# Redesigning a Minibinder Against a Perlucin-Like Protein

The binder covers a surface built from loops, strands and a helix, where aromatic side chains lie among polar and charged ones. This surface belongs to the target, a perlucin-like protein from Palaemonidae.

Target sequence: MKVTLAITSLLVYFTACLHPAFPQSQDCQFPYQLVEDLCILIYPRERGSWFEMRLFCAEQSMGGNLVKITTPSQLSALQEAIQESGKNETHYWIAATDEGQEGLWRYTDGTDVPMGPFFWRYECSEGYPLRPLHDSNANCAALDQETHYHLADFNCQGNVGSIPFSPICQNNPY

Starting binder, 80 residues: MFSEEEKEFMKEVVKEAFEERGIPSDPFIEKLFSDENQGNEEEQIREYLKKKGFSEEEIDEFIEELIDLVFKKRRERRAQ

Predicted complex (target, then binder):
């Protein structure tokens, strides 16, 4: 749910605490919307491989890359934005891969992807914490539609299973 | 910030979307993509349509269709 600013007078100041407005460093350019500190576009109508979706984000004149998620607040806000908008029928690629070194997950700018069960899919039935599998066929990361949009590793072609893969593009710099 | 080429592209697309609905828009579109405007284009479009009497559901649909049109037109330009 987006925070709505409803301030019209000084007397409304005290009654507006139910809808707090945080200072924003900048507004996002259409069609990007602010989610936490990210200018993002959730676009389920475009579907394809990780490479195709990265190219989709980068080739738009409005600029962008697949989203980079580095904090719990960013992940939680994206999960909420996907659910609240009803755009929850696809997986969503993010800017993370281990193509450069198997098992070493990095964003496309070279920074490390956060590890652990807050970010990555975890299954108690496995008897140990889930990590990205070090599988040479699962080298791209997405927000997994089937686990409330936690990170999971997938084949970069995005053609396994019945759920397609769409982009979340980010306009603001990494 | 939109480059000048990007501003002209966006003006054309938004104008087409408004014209499909019979909404006069030239002064609004010029202001929306002027150098003085520093973002918030979606919010400004929503407020403009609200003043024209559209419901929130109609405005939501318009915004989604506009986004689709932007990307459709981008693909057409690359294919030429």
């Amino acid at each position: 749910m987006k925070v709505t600013l409803a301030i019209t007078s000084l007397l409304v100041y005290f009654t507006a605490c139910l809808h707090p407005a945080f200072p924003q460093s900048q507004d996002c350019q259409f069609p990007y919307q602010l989610v936490e500190d990210l200018c993002i576009l959730i676009y389920p109508r475009e579907r394809g491989s990780w490479f195709e979706m990265r190219l989709f984000c980068a080739e738009q004149s409005m600029g962008g890359n697949l989203v980079k998620i580095t904090t719990p607040s960013q992940l939680s806000a994206l999960q909420e934005a996907i659910q609240e908008s009803g755009k929850n029928e696809t997986h969503y690629w993010i800017a993370a891969t281990d193509e450069g070194q198997e098992g070493l997950w990095r964003y496309t700018d070279g920074t490390d992807v956060p590890m652990g069960p807050f970010f990555w899919r975890y299954e108690c039935s496995e008897g140990y914490p889930l990590r990205p599998l070090h599988d040479s066929n699962a080298n791209c990361a997405a927000l997994d539609q089937e686990t409330h949009y936690h990170l999971a590793d997938f084949n970069c072609q995005g053609n396994v299973g019945s759920i397609p893969f769409s982009p979340i593009c980010q306009n603001n710099p990494y | 910030m939109f480059s000048e080429e990007e501003k002209e592209f966006m003006k054309e697309v938004v104008k087409e979307a408004f014209e499909e609905r019979g909404i006069p828009s030239d002064p609004f579109i010029e202001k929306l993509f002027s150098d003085e405007n520093q973002g918030n284009e979606e919010e400004q479009i929503r407020e403009y349509l609200k003043k024209k009497g559209f419901s929130e559901e109609e405005i939501d649909e318009f915004i989604e269709e506009l986004i689709d049109l932007v990307f459709k037109k981008r693909r057409e330009r690359r294919a030429q």

All structures and binding effects here come from computation, not measurement. Each design alters the reference, the best binder so far, and is compared with it.

## Design 1

The binder receives aspartate in place of Glu64, which forms a salt bridge with target Lys87, and tyrosine in place of Phe71, which packs on target Leu41, Tyr43, Phe56 and Gln60. Predicted affinity is lower, so the reference stands.

Asp64 rests against target Arg45, while Tyr71 touches target Phe56 and hydrogen-bonds to Glu59. Either the lost salt bridge or the reduced nonpolar packing could be responsible.

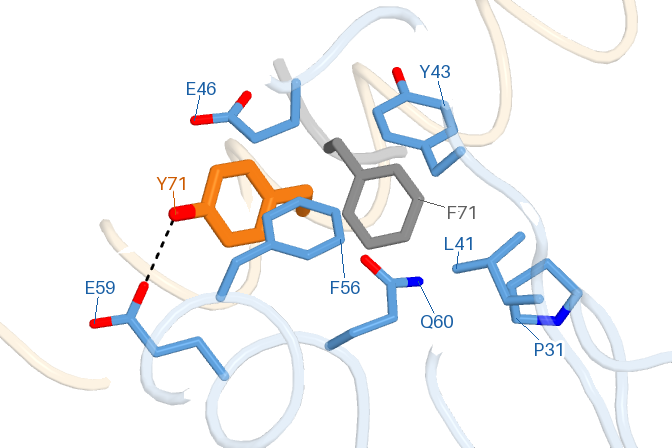
Tyrosine in place of Phe71 near target Tyr43, Phe56 and Glu59, with the old side chain gray, the new one orange and target residues blue. Each close-up shows one of several predicted models, with close polar atoms joined by dashes; only those that persist from model to model count as bonds in the text.

## Design 2

This design has phenylalanine in place of Met10, which touches target Phe30, and alanine in place of Phe71, which lies against target Tyr43 and Phe56. Predicted affinity is about the same, and neither change is kept.

The binder shifts, leaving Phe10 grazing target Gln60 and Ala71 touching Phe56. A large ring at position 71 may be dispensable, though the shift complicates that reading.

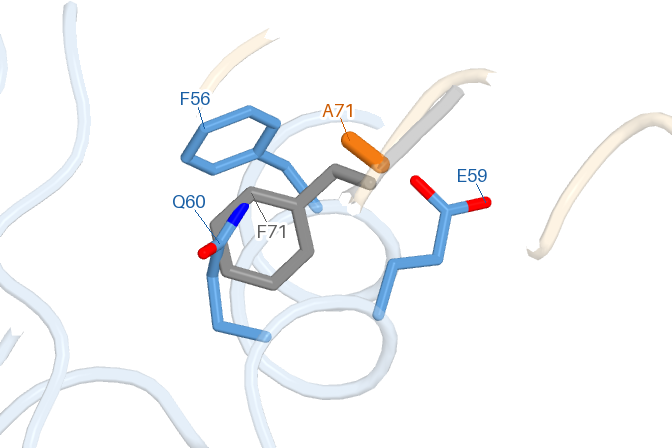
Alanine in place of Phe71 near target Phe56, Glu59 and Gln60, with the old binder overlaid on the new pose.

## Design 3

The changes are phenylalanine in place of Ile67, asparagine in place of Phe71 and valine in place of Arg78. The original residues meet, respectively, target Phe30, Pro31 and Tyr43; the patch around target Phe56; and target Glu59. Predicted affinity is far lower, and the design is dropped.

No reliable pose emerges, so contacts cannot explain the result. Crowding at 67 and polarity at 71 are possibilities.

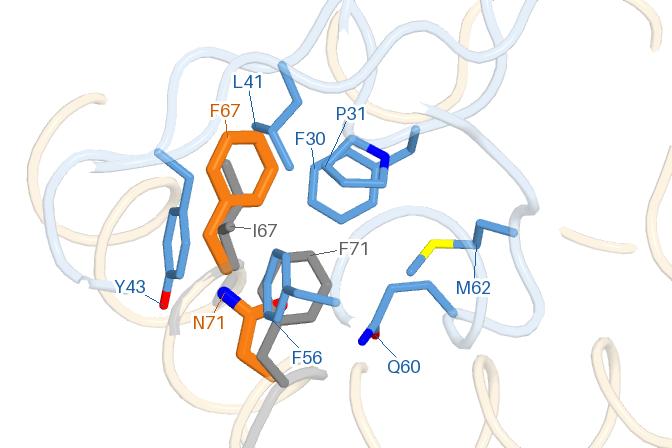
Phenylalanine in place of Ile67 and asparagine in place of Phe71, overlaid on the earlier pose near target Phe30, Tyr43 and Phe56.

## Design 4

Here the binder has arginine in place of Glu42, methionine in place of Leu66 and threonine in place of Ile67. All three original residues touch target Phe30, and Glu42 also hydrogen-bonds to target Gln33. The combination is predicted to boost binding and becomes the reference.

Arg42 keeps those contacts and adds a hydrogen bond to the backbone of target Pro31. Met66 stays on target Phe30, and Thr67 packs on target Pro31 and Tyr43. Binder Asn40 gains a backbone bond to target Cys28. A closer fit to this loop may explain the gain, but no single change can be credited.

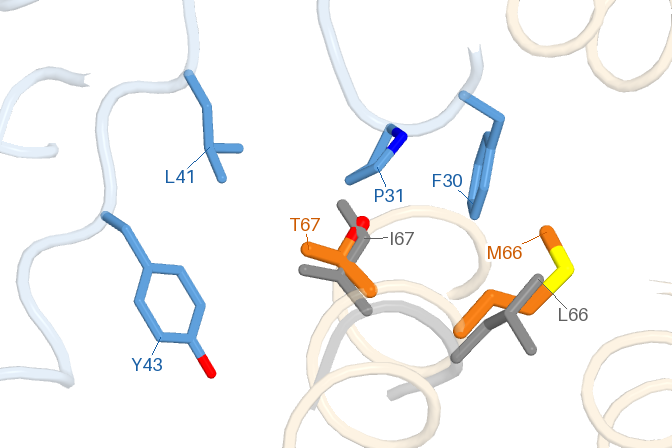
Methionine in place of Leu66 and threonine in place of Ile67, near target Phe30, Pro31 and Tyr43.

## Design 5

Next come phenylalanine in place of Met1, whose backbone bonds to target Gln29, and proline in place of Glu41, which bonds to the backbone of target Phe30. The pair is predicted to diminish binding and is set aside.

Phe1 reaches target Asn172 and Pro173, but Pro41 only brushes the loop, and binder Asn40 loses its bond to target Cys28. Proline, which cannot donate a hydrogen bond, probably suits this site poorly.

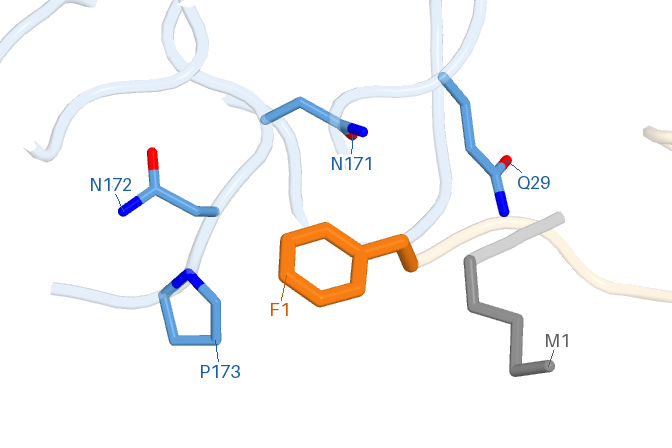
Phenylalanine in place of Met1 near target Gln29, Asn172 and Pro173, with the old binder overlaid on the new pose.

## Design 6

The only change is valine in place of Phe71, whose ring spans target Leu41, Tyr43, Phe56 and Gln60. Predicted affinity is higher, making this the new reference.

Val71 packs on just the target's Tyr43 and Phe56. A compact nonpolar group apparently fits these rings more comfortably, despite touching less of the target.

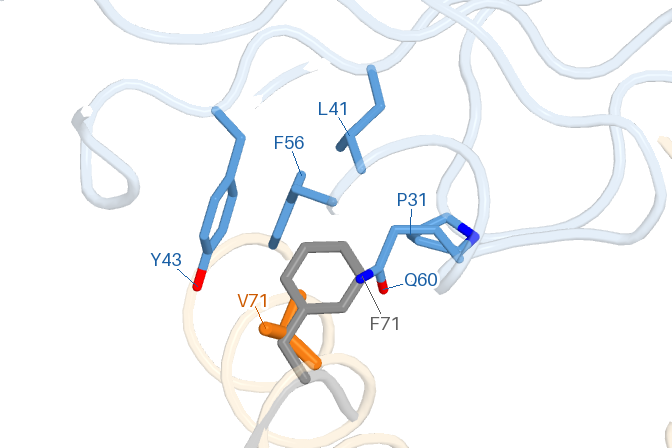
Valine in place of Phe71, near target Tyr43 and Phe56.

## Design 7

This design carries leucine in place of Ile45, proline in place of Arg74 and tryptophan in place of Arg75. Ile45 touches target Phe30, Arg74 bonds to the backbone of target Gln60, and Arg75 pairs with target Glu46. Predicted affinity is lower, so the reference remains.

Leu45 preserves its contact, but Pro74 and Trp75 find no stable partner, and binder Arg78 loses target Glu59. Proline may distort the binder's fourth helix, compounding the loss of salt bridges.

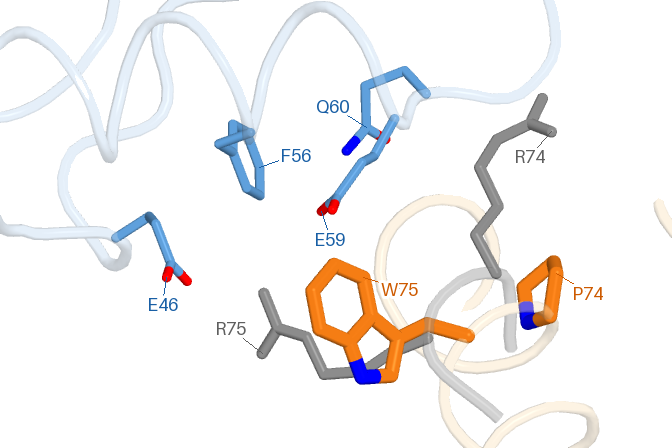
Proline in place of Arg74 and tryptophan in place of Arg75, near target Glu46, Glu59 and Gln60.

## Design 8

The binder takes methionine in place of Phe2, histidine in place of Met66 and tyrosine in place of Arg74, at positions touching target Gln29, Phe30 and Gln60, respectively. These changes are predicted to diminish binding sharply and are discarded.

Each new residue keeps its partner, although Tyr74 lacks the arginine's hydrogen bond. The contacts do not explain so large a loss; polar histidine may be a poor neighbor for target Phe30.

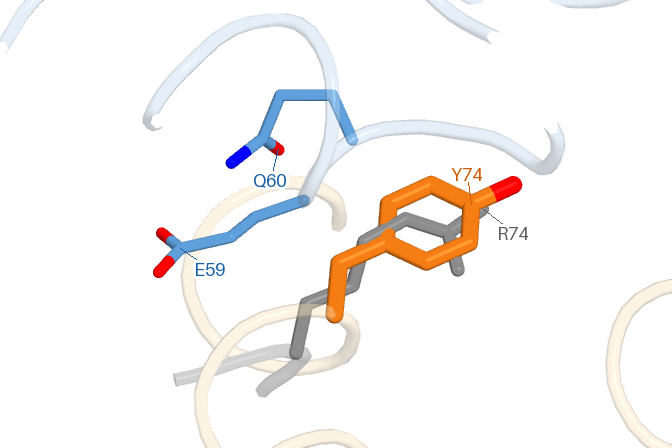
Tyrosine in place of Arg74, near target Glu59 and Gln60.

## Design 9

Histidine in place of Arg78 alters a residue that forms a salt bridge with target Glu59. Predicted affinity is essentially unchanged, and arginine stays.

His78 packs on target Glu59 and bonds to its backbone. The salt bridge seems replaceable, perhaps because exposed charges are already well stabilized by water.

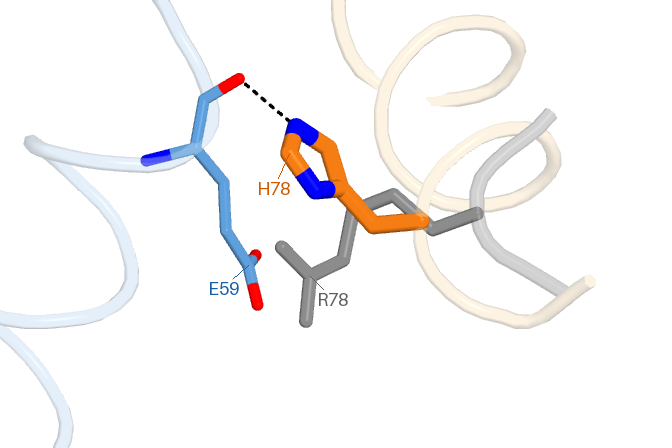
Histidine in place of Arg78, beside target Glu59.

## Design 10

The changes are glutamine in place of Phe2, which rests on target Gln29, and valine in place of Asn40, which lies lightly against target Gln26, Asp27 and Cys28. Predicted affinity is lower, and neither is retained.

Gln2 keeps its contact, and Val40 packs and forms a backbone bond with target Phe30. However, binder Glu41 loses its bond there and approaches the like-charged target Asp27, which may outweigh the gains.

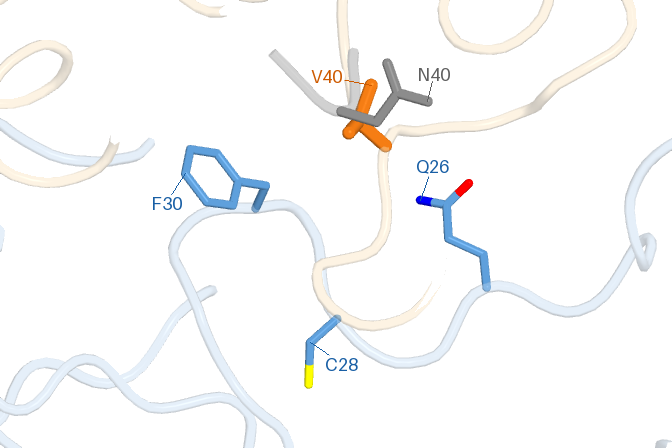
Valine in place of Asn40, near target Gln26, Cys28 and Phe30.

## Design 11

With tyrosine in place of Arg78, the partner of target Glu59 changes again. Predicted affinity holds about steady, as does the reference.

Tyr78 packs on target Leu55 and Glu59, plausibly making up for the lost charge pair.

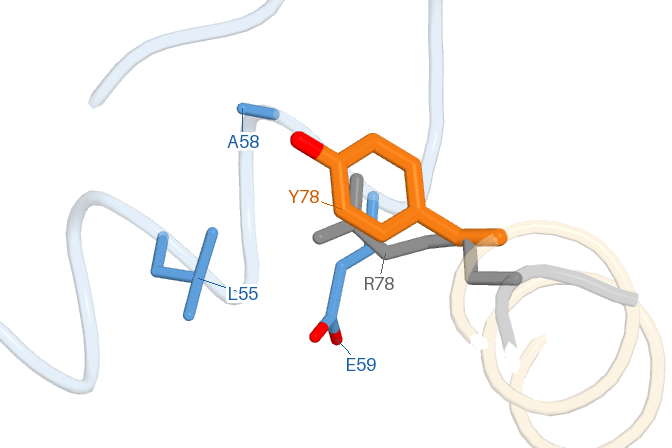
Tyrosine in place of Arg78 near target Leu55 and Glu59, with the old binder overlaid on the new pose.

## Design 12

This design has threonine in place of Phe2, which touches target Gln29, and serine in place of Val71, which touches target Tyr43 and Phe56. Predicted affinity is much lower, and both are dropped.

Thr2 makes no lasting contact, while Ser71 trades aromatic neighbors for a hydrogen bond to target Gln60. Lost packing at either position could account for the decline.

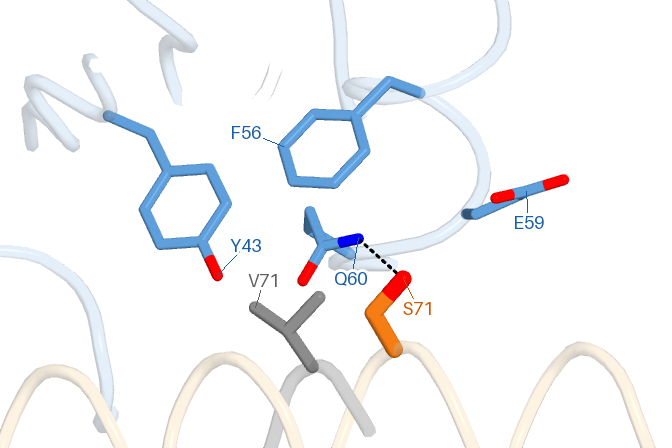
Serine in place of Val71, near target Tyr43, Phe56 and Gln60.

## Design 13

The binder receives asparagine in place of Val71, which sits on target Tyr43 and Phe56, and lysine in place of Arg75, which pairs with target Glu46. Together they are predicted to diminish binding greatly, so the reference stands.

Lys75 keeps the salt bridge. Asn71 retains the packing and bonds to target Tyr43 and Gln60. Those bonds may not repay the cost of stripping water from an amide, though lysine could share the blame.

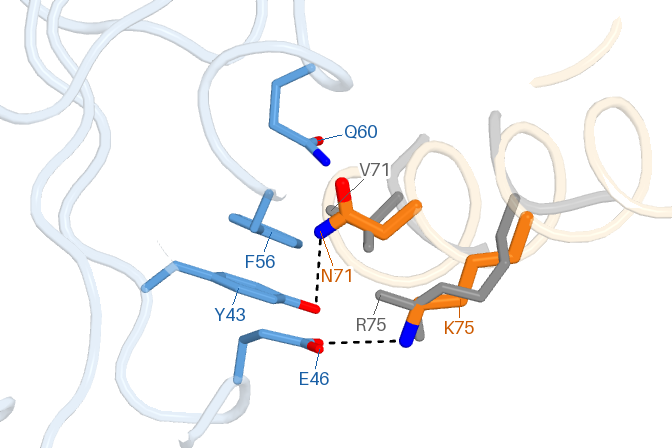
Asparagine in place of Val71 and lysine in place of Arg75, near target Tyr43, Glu46, Phe56 and Gln60.

## Design 14

Asparagine in place of Gly39 adds a side chain where the binder skims target Asp27 and Cys28. Predicted affinity is about equal, and glycine is retained.

Asn39 forms a backbone bond with target Cys28 and packs on Gln29. Added contacts evidently need not bring a net gain.

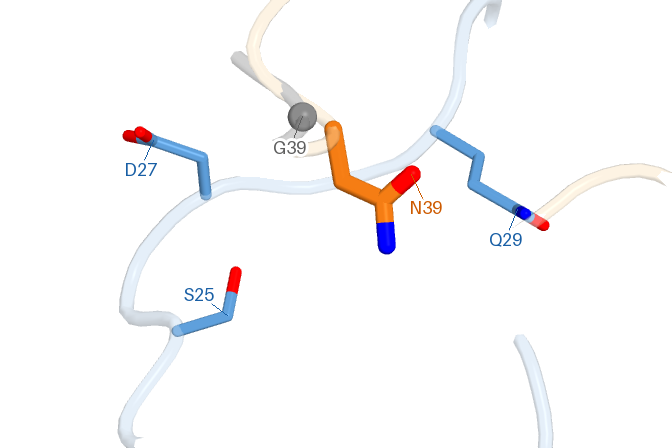
Asparagine in place of Gly39, near target Asp27 and Gln29.

## Design 15

Here the changes are glutamine in place of Glu41 and tyrosine in place of Arg74, residues that bond to the backbones of target Phe30 and Gln60, respectively. Predicted affinity is higher, and both enter the reference.

Gln41 keeps its bond, adds a backbone bond to target Cys28, and packs on target Gln29 and Phe30. Binder Gly39 and Asn40 also bond to this loop, while Tyr74 packs on target Gln60. Removing negative charge near target Asp27 may help, but neither change is tested alone.

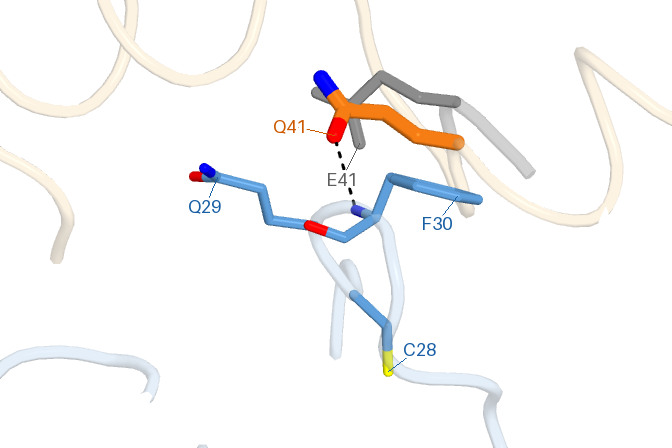
Glutamine in place of Glu41, beside target Cys28, Gln29 and Phe30.

## Design 16

The binder takes methionine in place of Gln41, which bonds to target Cys28 and Phe30, and alanine in place of Ile63, which grazes target Phe30. Predicted affinity is far lower, and the design is abandoned.

Met41 scarcely meets the loop, Ala63 loses touch, and binder Gly39 and Asn40 lose their bonds. Glutamine's amide probably organizes this network, although alanine could also loosen the binder's own packing.

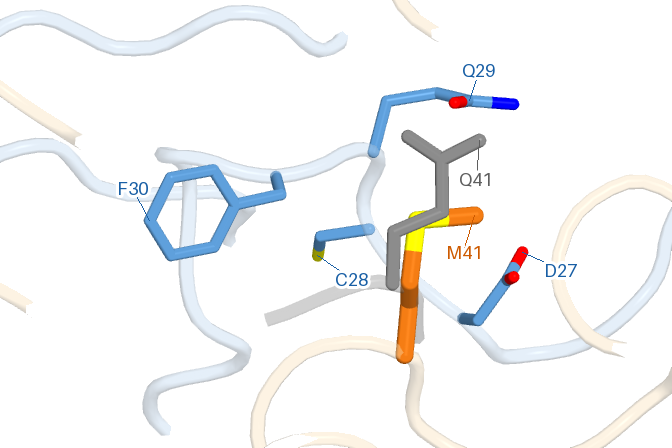
Methionine in place of Gln41, near target Asp27, Cys28, Gln29 and Phe30.

## Design 17

This design has glutamate in place of Phe2, tryptophan in place of Ile45 and tyrosine in place of Asp68. Phe2 touches target Gln29 and Asn171, Ile45 touches target Phe30, and Asp68 bonds to target Tyr43 and Arg45. The set is predicted to diminish binding severely and is not kept.

Glu2 disengages, and Tyr68 merely packs on target Arg45. Trp45 stays on target Phe30, but binder Val14 and Gln41 no longer pack there. Crowding and lost polar bonds may both contribute.

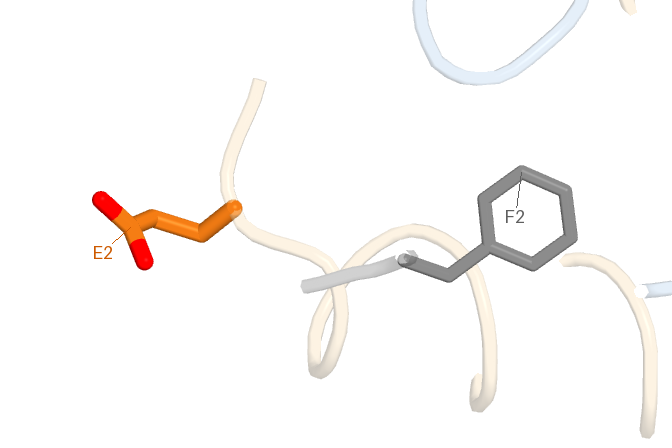
Glutamate in place of Phe2, with the old binder overlaid on the new pose and no target residue close enough to show.

## The resulting binder

Design 15 is the best overall, carrying Gln41, Arg42, Met66, Thr67, Val71 and Tyr74. Its predicted affinity is far higher than the starting binder's, and its interface is modelled with confidence.

Final sequence: MFSEEEKEFMKEVVKEAFEERGIPSDPFIEKLFSDENQGNQREQIREYLKKKGFSEEEIDEFIEEMTDLVVKKYRERRAQ

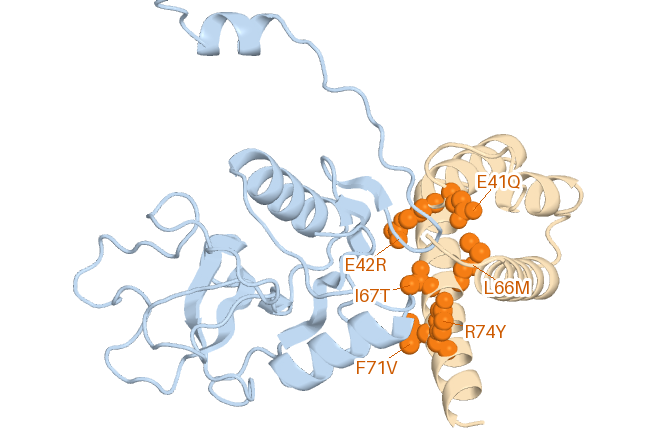
The final complex, with the target pale blue, the binder pale orange and side chains that differ from the start as orange spheres.

## What this target wants

The predictions favor surrounding target Phe30 with moderately sized nonpolar side chains, here binder Val14, Ile45, Met66 and Val70. Alongside them, binder positions 39 to 42 hydrogen-bond to the target backbone from Asp27 to Pro31, with a neutral amide at 41 and arginine at 42 in the best design.

Against target Tyr43 and Phe56, the clearest predicted preference is a compact nonpolar residue at binder position 71, next to the modest Thr67. Binder Asp68 and Arg75 complement target Arg45 and Glu46, and Glu64 pairs with target Lys87. Position 78 is tolerant, accepting arginine, histidine or tyrosine.

The predictions argue against polar residues at binder position 71, proline at 41 or 74, bulky rings at 45 or 67, and replacing Phe2. These cautions are tentative, since each comes from designs with several changes.